Mutating a minibinder against a Yersinia DUF3168 protein

The target was a DUF3168 domain-containing protein from Yersinia, and the sequence used may represent one domain of it.

Target sequence: MKRFDIKTTIVELLKLNGLIVRFPTAVSIQENTYTLFSGDMSESYSPVGMDKTKYYSELDIDFVVLAYDEQLCNTILTQVLNIIIQDSTYVVLSELNIKVTSISTSQGFSNSDRDSTDIAYAYGQTIKINYIEG

Starting minibinder, 74 residues: DDDDYSVRRLGGFFLFRVRNPKNPGEIIFFVLPASRFSSSSEVLAFLRENLPEYLPDDASDDMIRHVREILRRQ

Here is the predicted structure of the unmutated complex.
């Protein structure tokens, strides 16, 4: 399954660049730190051209950051995007026979409808990876 | 009650946030993948059945009792 290879590669690249990435679990929120989660994947497929042996695929990977500091949430999500869009990401995936055509992001999402007594932020973003399998 | 906890979907996650009423600086988020659950009620039912495995190591005794009471009422 190419999607698991892609997600594993992405998480490994984030860790190699100094980010701590967790799978969903319970955390106590601490001052002056963040917790970054890598979560759900969703994927869609379309046949490519006249050769029915190839598929254009879009893989969406969700990330969320929890922190007491809103700017820290934004900084960490920006770092996630900046790491993932590097040329080295395309190269590493190409070495696994995954031909990435684009990497983009969705509009961000936040827990912005919490009242003013909430002192912790939850900010997230979907990373979209388009690739050709075949 | 509502001031002490919430359960909301945020992107591909369900977030169950609990604040200790006796120590408002203590907050725990239970972060679960949205792909496994259809509703907030399913998330709370899952946590009720599996809570010991999902408690963070540094949760206070007051917080643990509070979380268990919330889940019991559901």

The site spanned several target strands and their neighboring loops. It included the stretch from target F23 to E31, a nonpolar surface around target F37, V64 and L66, the acidic target residues D40 and D62, and a flank around target F109 and A122. In the starting model, the binder's third strand paired with the backbone of target T25, V27 and I29. All structures and outcomes here were computed, and none was confirmed by experiment. Below, target residues are marked as such, and all others belong to the binder.

1. The first mutant was R8V+P33Y. R8, in the first strand, had grazed target N111 and D113, while P33, in the third, had rested on target P24. Predicted binding was improved, and this became the working design. V8 lay against target N111, and Y33 kept the contact with target P24 while reaching target G39 and D40. A salt bridge from R17 to target D118 was lost. The broader reach of the tyrosine ring may have outweighed that loss, though neither mutation was tested alone.

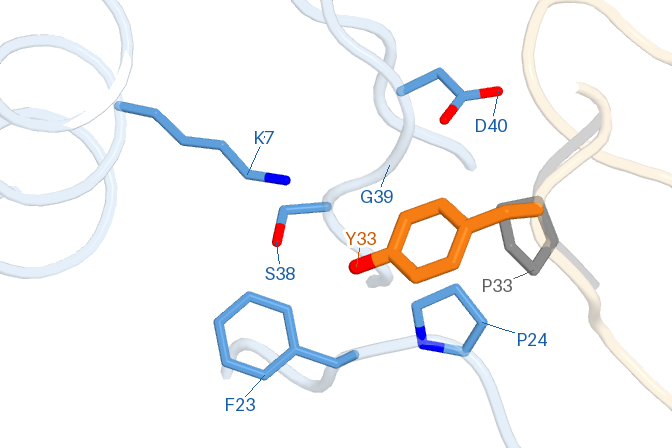
P33Y near target P24, G39 and D40, with the old side chain in gray, the new one in orange and target residues in blue. Only one of the repeated predictions is pictured each time, with dashes for its possible hydrogen bonds; some don't hold up in repeat predictions, and the text doesn't count them.

2. Next came G25R+L44F. The loop residue G25 had made a backbone hydrogen bond to target Y68, and L44, in the first helix, had no lasting contact with the target. This mutant scored above the working design and replaced it, so R8V+G25R+P33Y+L44F was carried forward. R25 kept the backbone bond and added a salt bridge to target E31, while F44 stayed off the interface. The new charge pair was the likelier explanation, but an effect of F44 on the binder's fold could not be excluded.

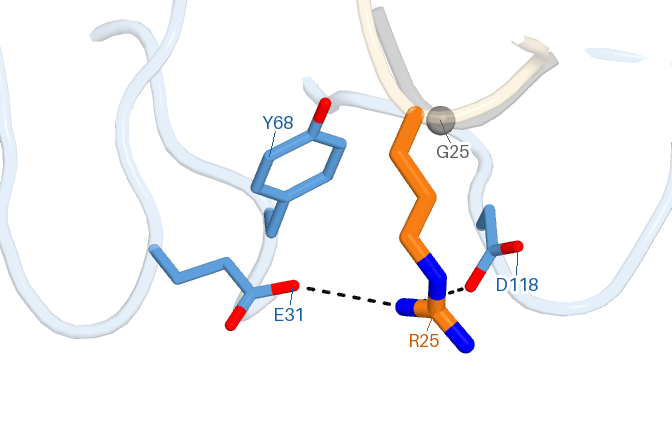
G25R with target E31, Y68 and D118.

3. Y33T+S35D altered the third strand and the loop after it. Y33 had covered target P24, G39 and D40, and S35 had hydrogen-bonded to target D40 through both backbone and side chain. Computed binding went down, and the mutant was set aside. T33 no longer reached target G39. D35 kept the backbone bond but put a negative charge beside target D40 in place of the serine hydroxyl. Repulsion and reduced coverage could both have contributed.

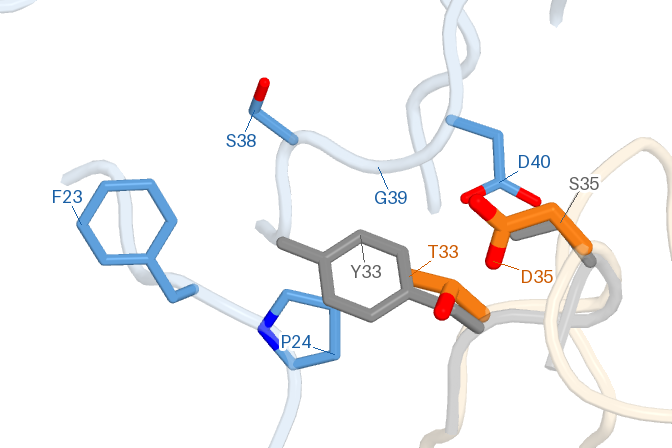
Y33T+S35D beside target P24, G39 and D40.

4. In G11P+F29Y, the loop glycine had only brushed target D62 and F109, whereas F29, in the third strand, had paired with the backbone of target V27 and sat against target I29, L66 and A120. Predicted binding was essentially unchanged, so the working design stayed. P11 leaned on target F109, and Y29 preserved the pairing while trading target A120 for target A122. Elsewhere, Y54 met target T25 and L10 left target N111. These exchanges may have roughly cancelled.

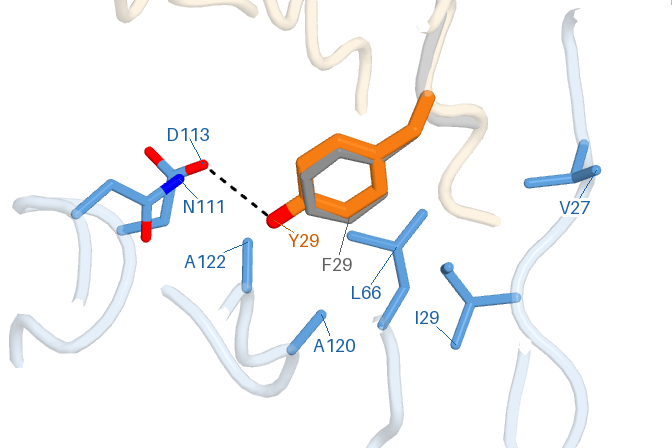
F29Y among target V27, I29, L66, A120 and A122.

5. D1Q+G11P combined the same loop proline with a mutation at the N-terminus, where D1 had made no persistent target contact. The mutant scored level with the working design and was not adopted. Q1 also stayed clear of the target, P11 only skimmed target D62 and T126, and L10 lost contact with target S110. Neither new side chain appeared to offer the target much.

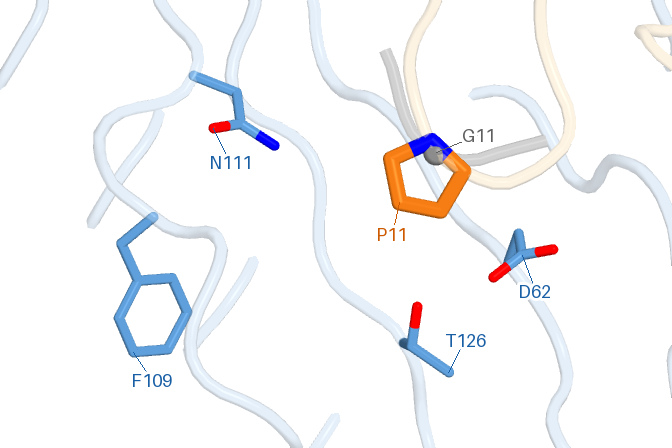
G11P with target D62, F109, N111 and T126.

6. G11P+P21L again replaced the lightly engaged glycine, this time along with a loop proline that lay off the interface. Computed binding held about steady, and the working design was kept. L21 made no lasting contact, P11 rested on target F109, and Y54 gained target T25 and A26. Against that, L10 lost target N111 and G12 lost its backbone bond to target D62. Across these mutants, proline at position 11 seemed tolerated without being useful.

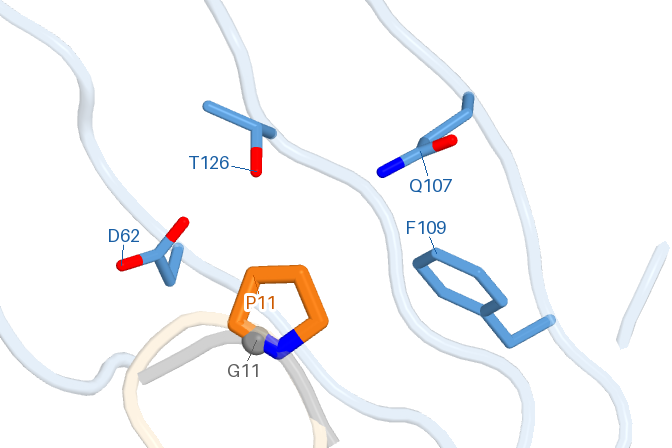
G11P near target D62, Q107, F109 and T126.

7. L15Q+I28K put polar residues into the second and third strands. L15 had lightly touched target A122, and I28 had lain against target S28. The mutant was expected to be a much weaker binder and was dropped. It could not be placed reliably on the target, so its contacts were unknown. Removing nonpolar side chains from neighboring strands may have destabilized the sheet that presented the binding edge.

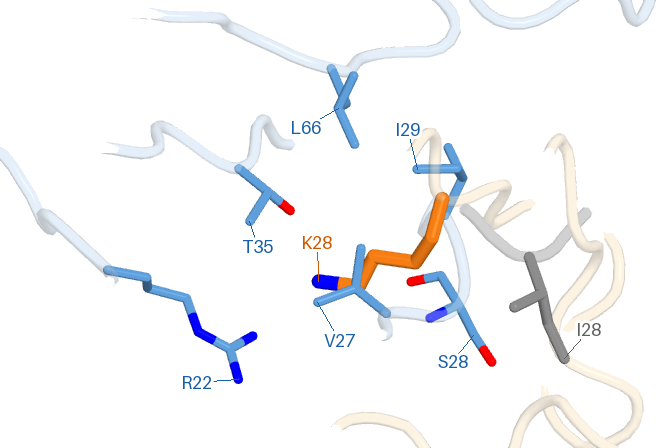
I28K overlaid on the working design's pose, near target V27, S28 and I29.

8. L32S+D58Y changed a third-strand leucine that had grazed target P24 and a loop aspartate that had hydrogen-bonded to target S28 and Q30. Predicted binding was sharply reduced, and neither mutation was kept. No trustworthy arrangement of the complex emerged. A bulky tyrosine might not reproduce the aspartate's bonds, and serine might deprive the fold of nonpolar support, but these possibilities could not be separated.

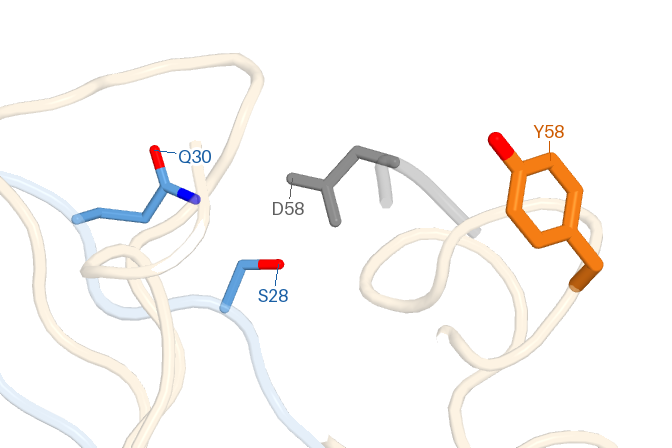
D58Y superimposed on the working design's pose, with target S28 and Q30.

9. The next mutant was I27F+S35L. In the third strand, I27 had paired with the backbone of target I29 and contacted target I29 and Y68, while the loop residue S35 had bonded to target D40. It scored far below the working design and was discarded. F27 kept those contacts and added target I119 and A120, R25 also reached target I119, and R17 regained its salt bridge to target D118. L35 retained the backbone bond to target D40 but lost the side-chain bond. Placing leucine against a carboxylate may have been costly, although the contacts did not explain so large a drop.

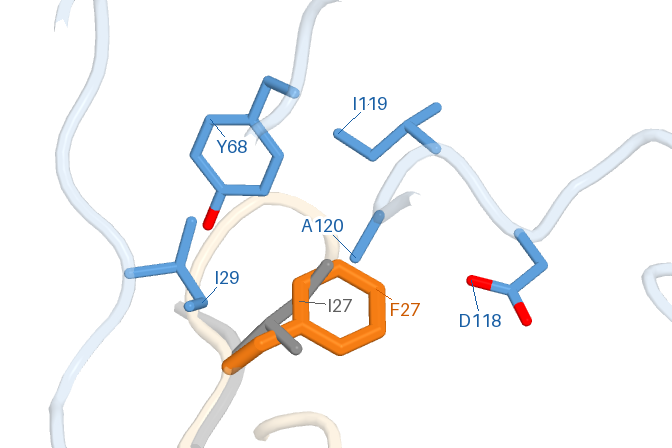
I27F among target I29, Y68, I119 and A120.

10. D3A+F13V replaced a loop aspartate near the like-charged target D115 and a second-strand phenylalanine nestled among target P24, F37, S38, G39, D62, F63 and V64. The mutant was predicted to bind more weakly and was not retained. A3 had no stable contact, V13 only brushed target P24, G39 and V64, and L10 lost target N111. Valine was probably too short to fill the space the ring had occupied, and any relief of charge repulsion did not compensate.

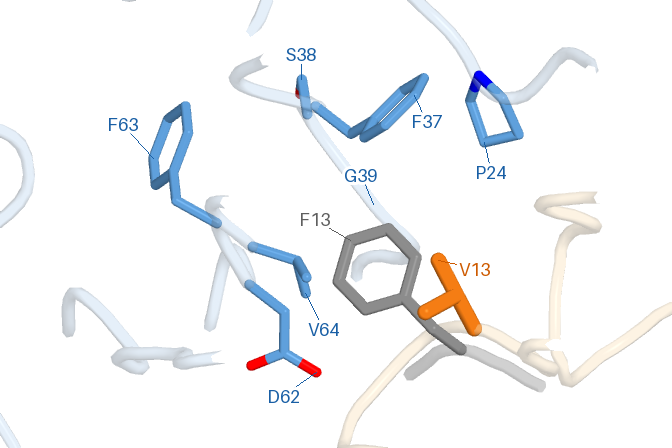
F13V surrounded by target P24, F37, G39, D62 and V64.

11. V8H+V31H introduced histidines into the first and third strands. In the working design, V8 had only a glancing contact with target N111, while V31 had sat against target P24 and F37 and paired with the backbone of target T25. Computed binding fell steeply, leaving the working design in place. The mutant's position on the target was too uncertain to interpret. A larger, more polar ring at position 31 plausibly suited the nonpolar patch poorly, though H8 may have contributed.

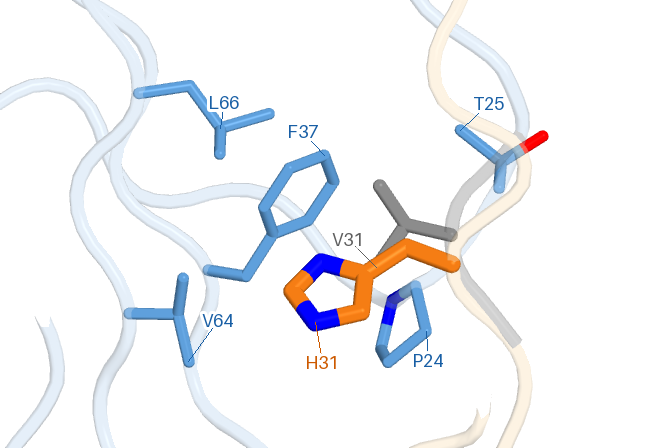
V31H laid onto the working design's pose, near target P24, T25 and F37.

12. F29Y+Y33P added a hydroxyl to the third-strand ring that had contacted target I29, L66 and A120, and restored proline where tyrosine had covered target P24, G39 and D40. Predicted binding was reduced, so the mutant was set aside. Y29 kept its backbone pairing but lost target A120, and P33 touched only target P24. Because F29Y had been tolerated alongside G11P, the loss of Y33 was the more probable cause, consistent with mutants 1 and 3.

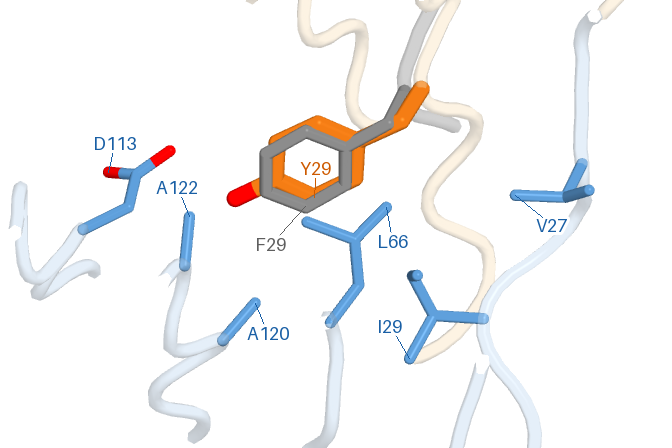
F29Y beside target V27, I29, L66 and A120.

13. G11W+G12N gave side chains to the glycines between the first and second strands. G11 had skimmed target D62 and F109, and the backbone of G12 had bonded to target D62. This mutant was predicted to bind far more weakly and was rejected. W11 lay on target D62 and F109, while N12 touched target D40 and hydrogen-bonded to target D62. However, A34 and S35 lost their backbone bonds to target D40, and L10 left target S110. The bulkier turn may have crowded the neighboring loop away from target D40.

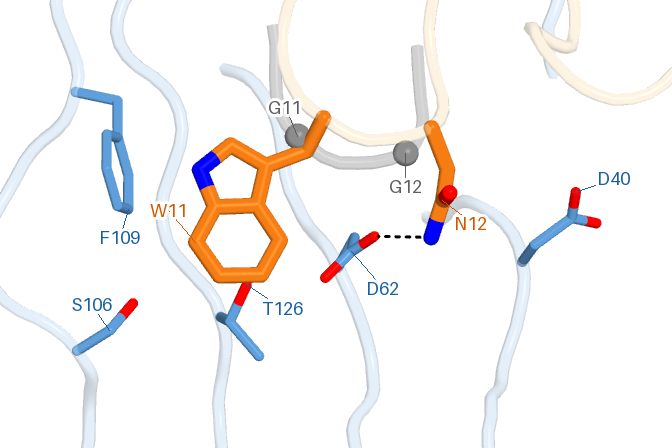
G11W+G12N with target D40, D62 and F109.

14. R17H+L32F involved residues at the margin of the interface: R17 in the second strand had just reached target D115, and L32 in the third had just reached target P24. The mutant scored about the same as the working design, which was retained. H17 had no steady partner on the target, and F32 still only grazed target P24. Neither position seemed to contribute much directly, and phenylalanine may have preserved any structural role of the leucine.

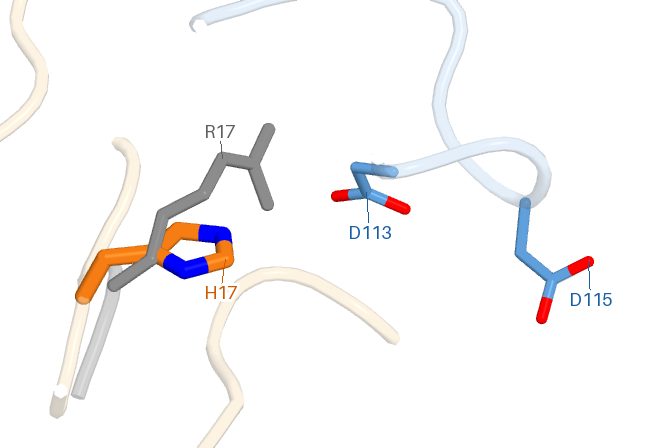
R17H near target D113 and D115.

15. In S6T+I28P, the first-strand serine had been off the interface, and the third-strand isoleucine had rested on target S28. Computed binding went down markedly, and the mutations were dropped. T6 remained uninvolved, and P28 only brushed target V27 and S28. The adjacent I27 lost both its backbone pairing and its packing with target I29, although Y54 gained target T25 and A26. Proline lacks an amide hydrogen and restricts the backbone, so it probably distorted the pairing strand.

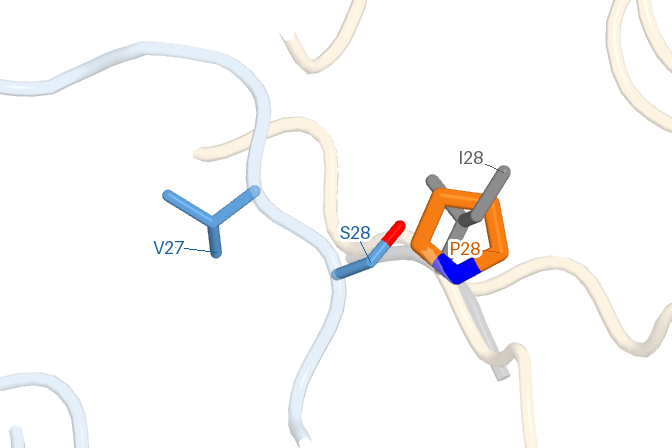
I28P alongside target V27 and S28.

16. L32A+P56R shortened the third-strand leucine near target P24 and replaced a loop proline that had sat on target A26 and V27. The result was expected to be a far weaker binder and was not carried forward. A32 still grazed target P24, but R56 made no lasting target contact. D58 lost its hydrogen bonds to target S28 and Q30, and A34 lost its bond to target D40. P56 may have held its loop against the target. Position 32 may also have needed nonpolar bulk, which would fit the serine, phenylalanine and alanine mutants alike.

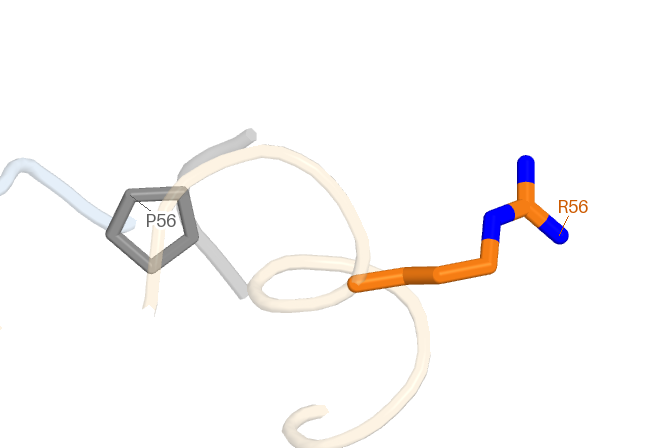
P56R with the earlier binder laid onto the mutant's pose, and no target residue near enough to be drawn.

17. D3P+F13Q replaced the loop aspartate near target D115 and the second-strand ring seated among target P24, F37, V64 and their neighbors. It scored below the working design and was not kept. P3 had no stable contact, while Q13 hydrogen-bonded to target D62 and the backbone of target D40. Y54 gained target T25, but V31 and Y33 both left target P24, and A34 lost its bond to target D40. As with valine, the likely cost was lost aromatic packing, which the new polar bonds apparently did not repay.

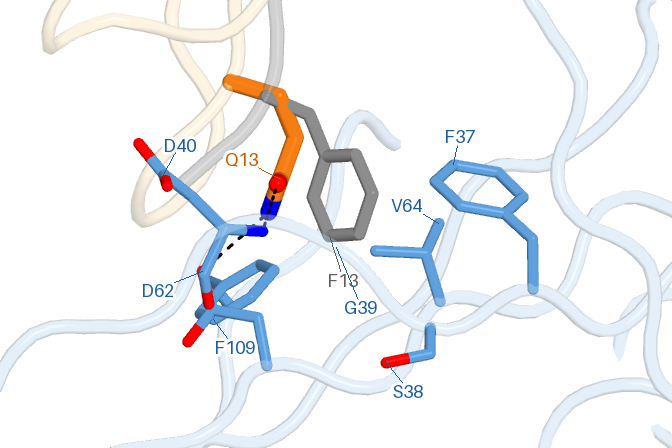
F13Q among target F37, G39, D40, D62 and V64.

The best design overall was mutant 2, carrying R8V+G25R+P33Y+L44F. It was predicted to bind much more tightly than the starting design, and its interface was modelled with confidence.

Final sequence: DDDDYSVVRLGGFFLFRVRNPKNPREIIFFVLYASRFSSSSEVFAFLRENLPEYLPDDASDDMIRHVREILRRQ

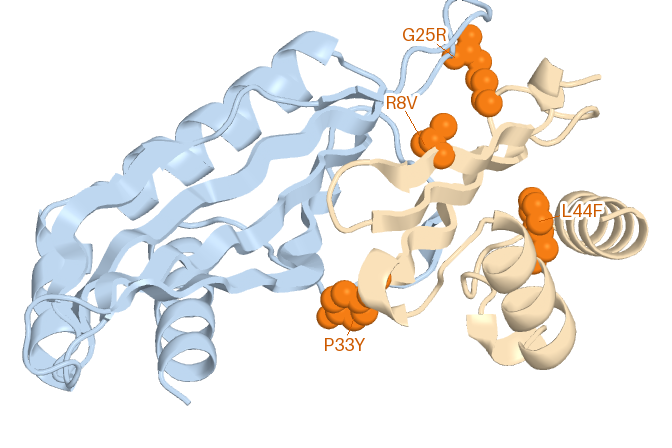
The final complex, with the target in pale blue, the binder in pale orange and the side chains of R8V+G25R+P33Y+L44F as orange spheres.

Because mutations came in pairs, the preferences of individual positions remained inferences. The predictions favored an intact third strand, with I27, F29 and V31 pairing with target I29, V27 and T25 and presenting nonpolar side chains. They favored a large aromatic at position 13 against target F37 and V64, and tyrosine at position 33 across target P24, G39 and D40. Around this core, the preferred design had arginine at position 25 near target E31, glycine at position 12 by target D62, and a small hydrogen-bond donor at position 35 for target D40. L10 covered the flank at target F109, while P56 and D58 held a loop against target A26 to Q30.

The predictions tolerated proline at position 11 and phenylalanine at position 32. They argued against proline or lysine at position 28, histidine at position 31, small residues at position 32, valine or glutamine at position 13, an acidic or bulky nonpolar residue at position 35, and enlarging both turn glycines together. Added contacts did not improve predicted binding in mutants that gave up the strand pairing or the existing hydrogen bonds to target D40.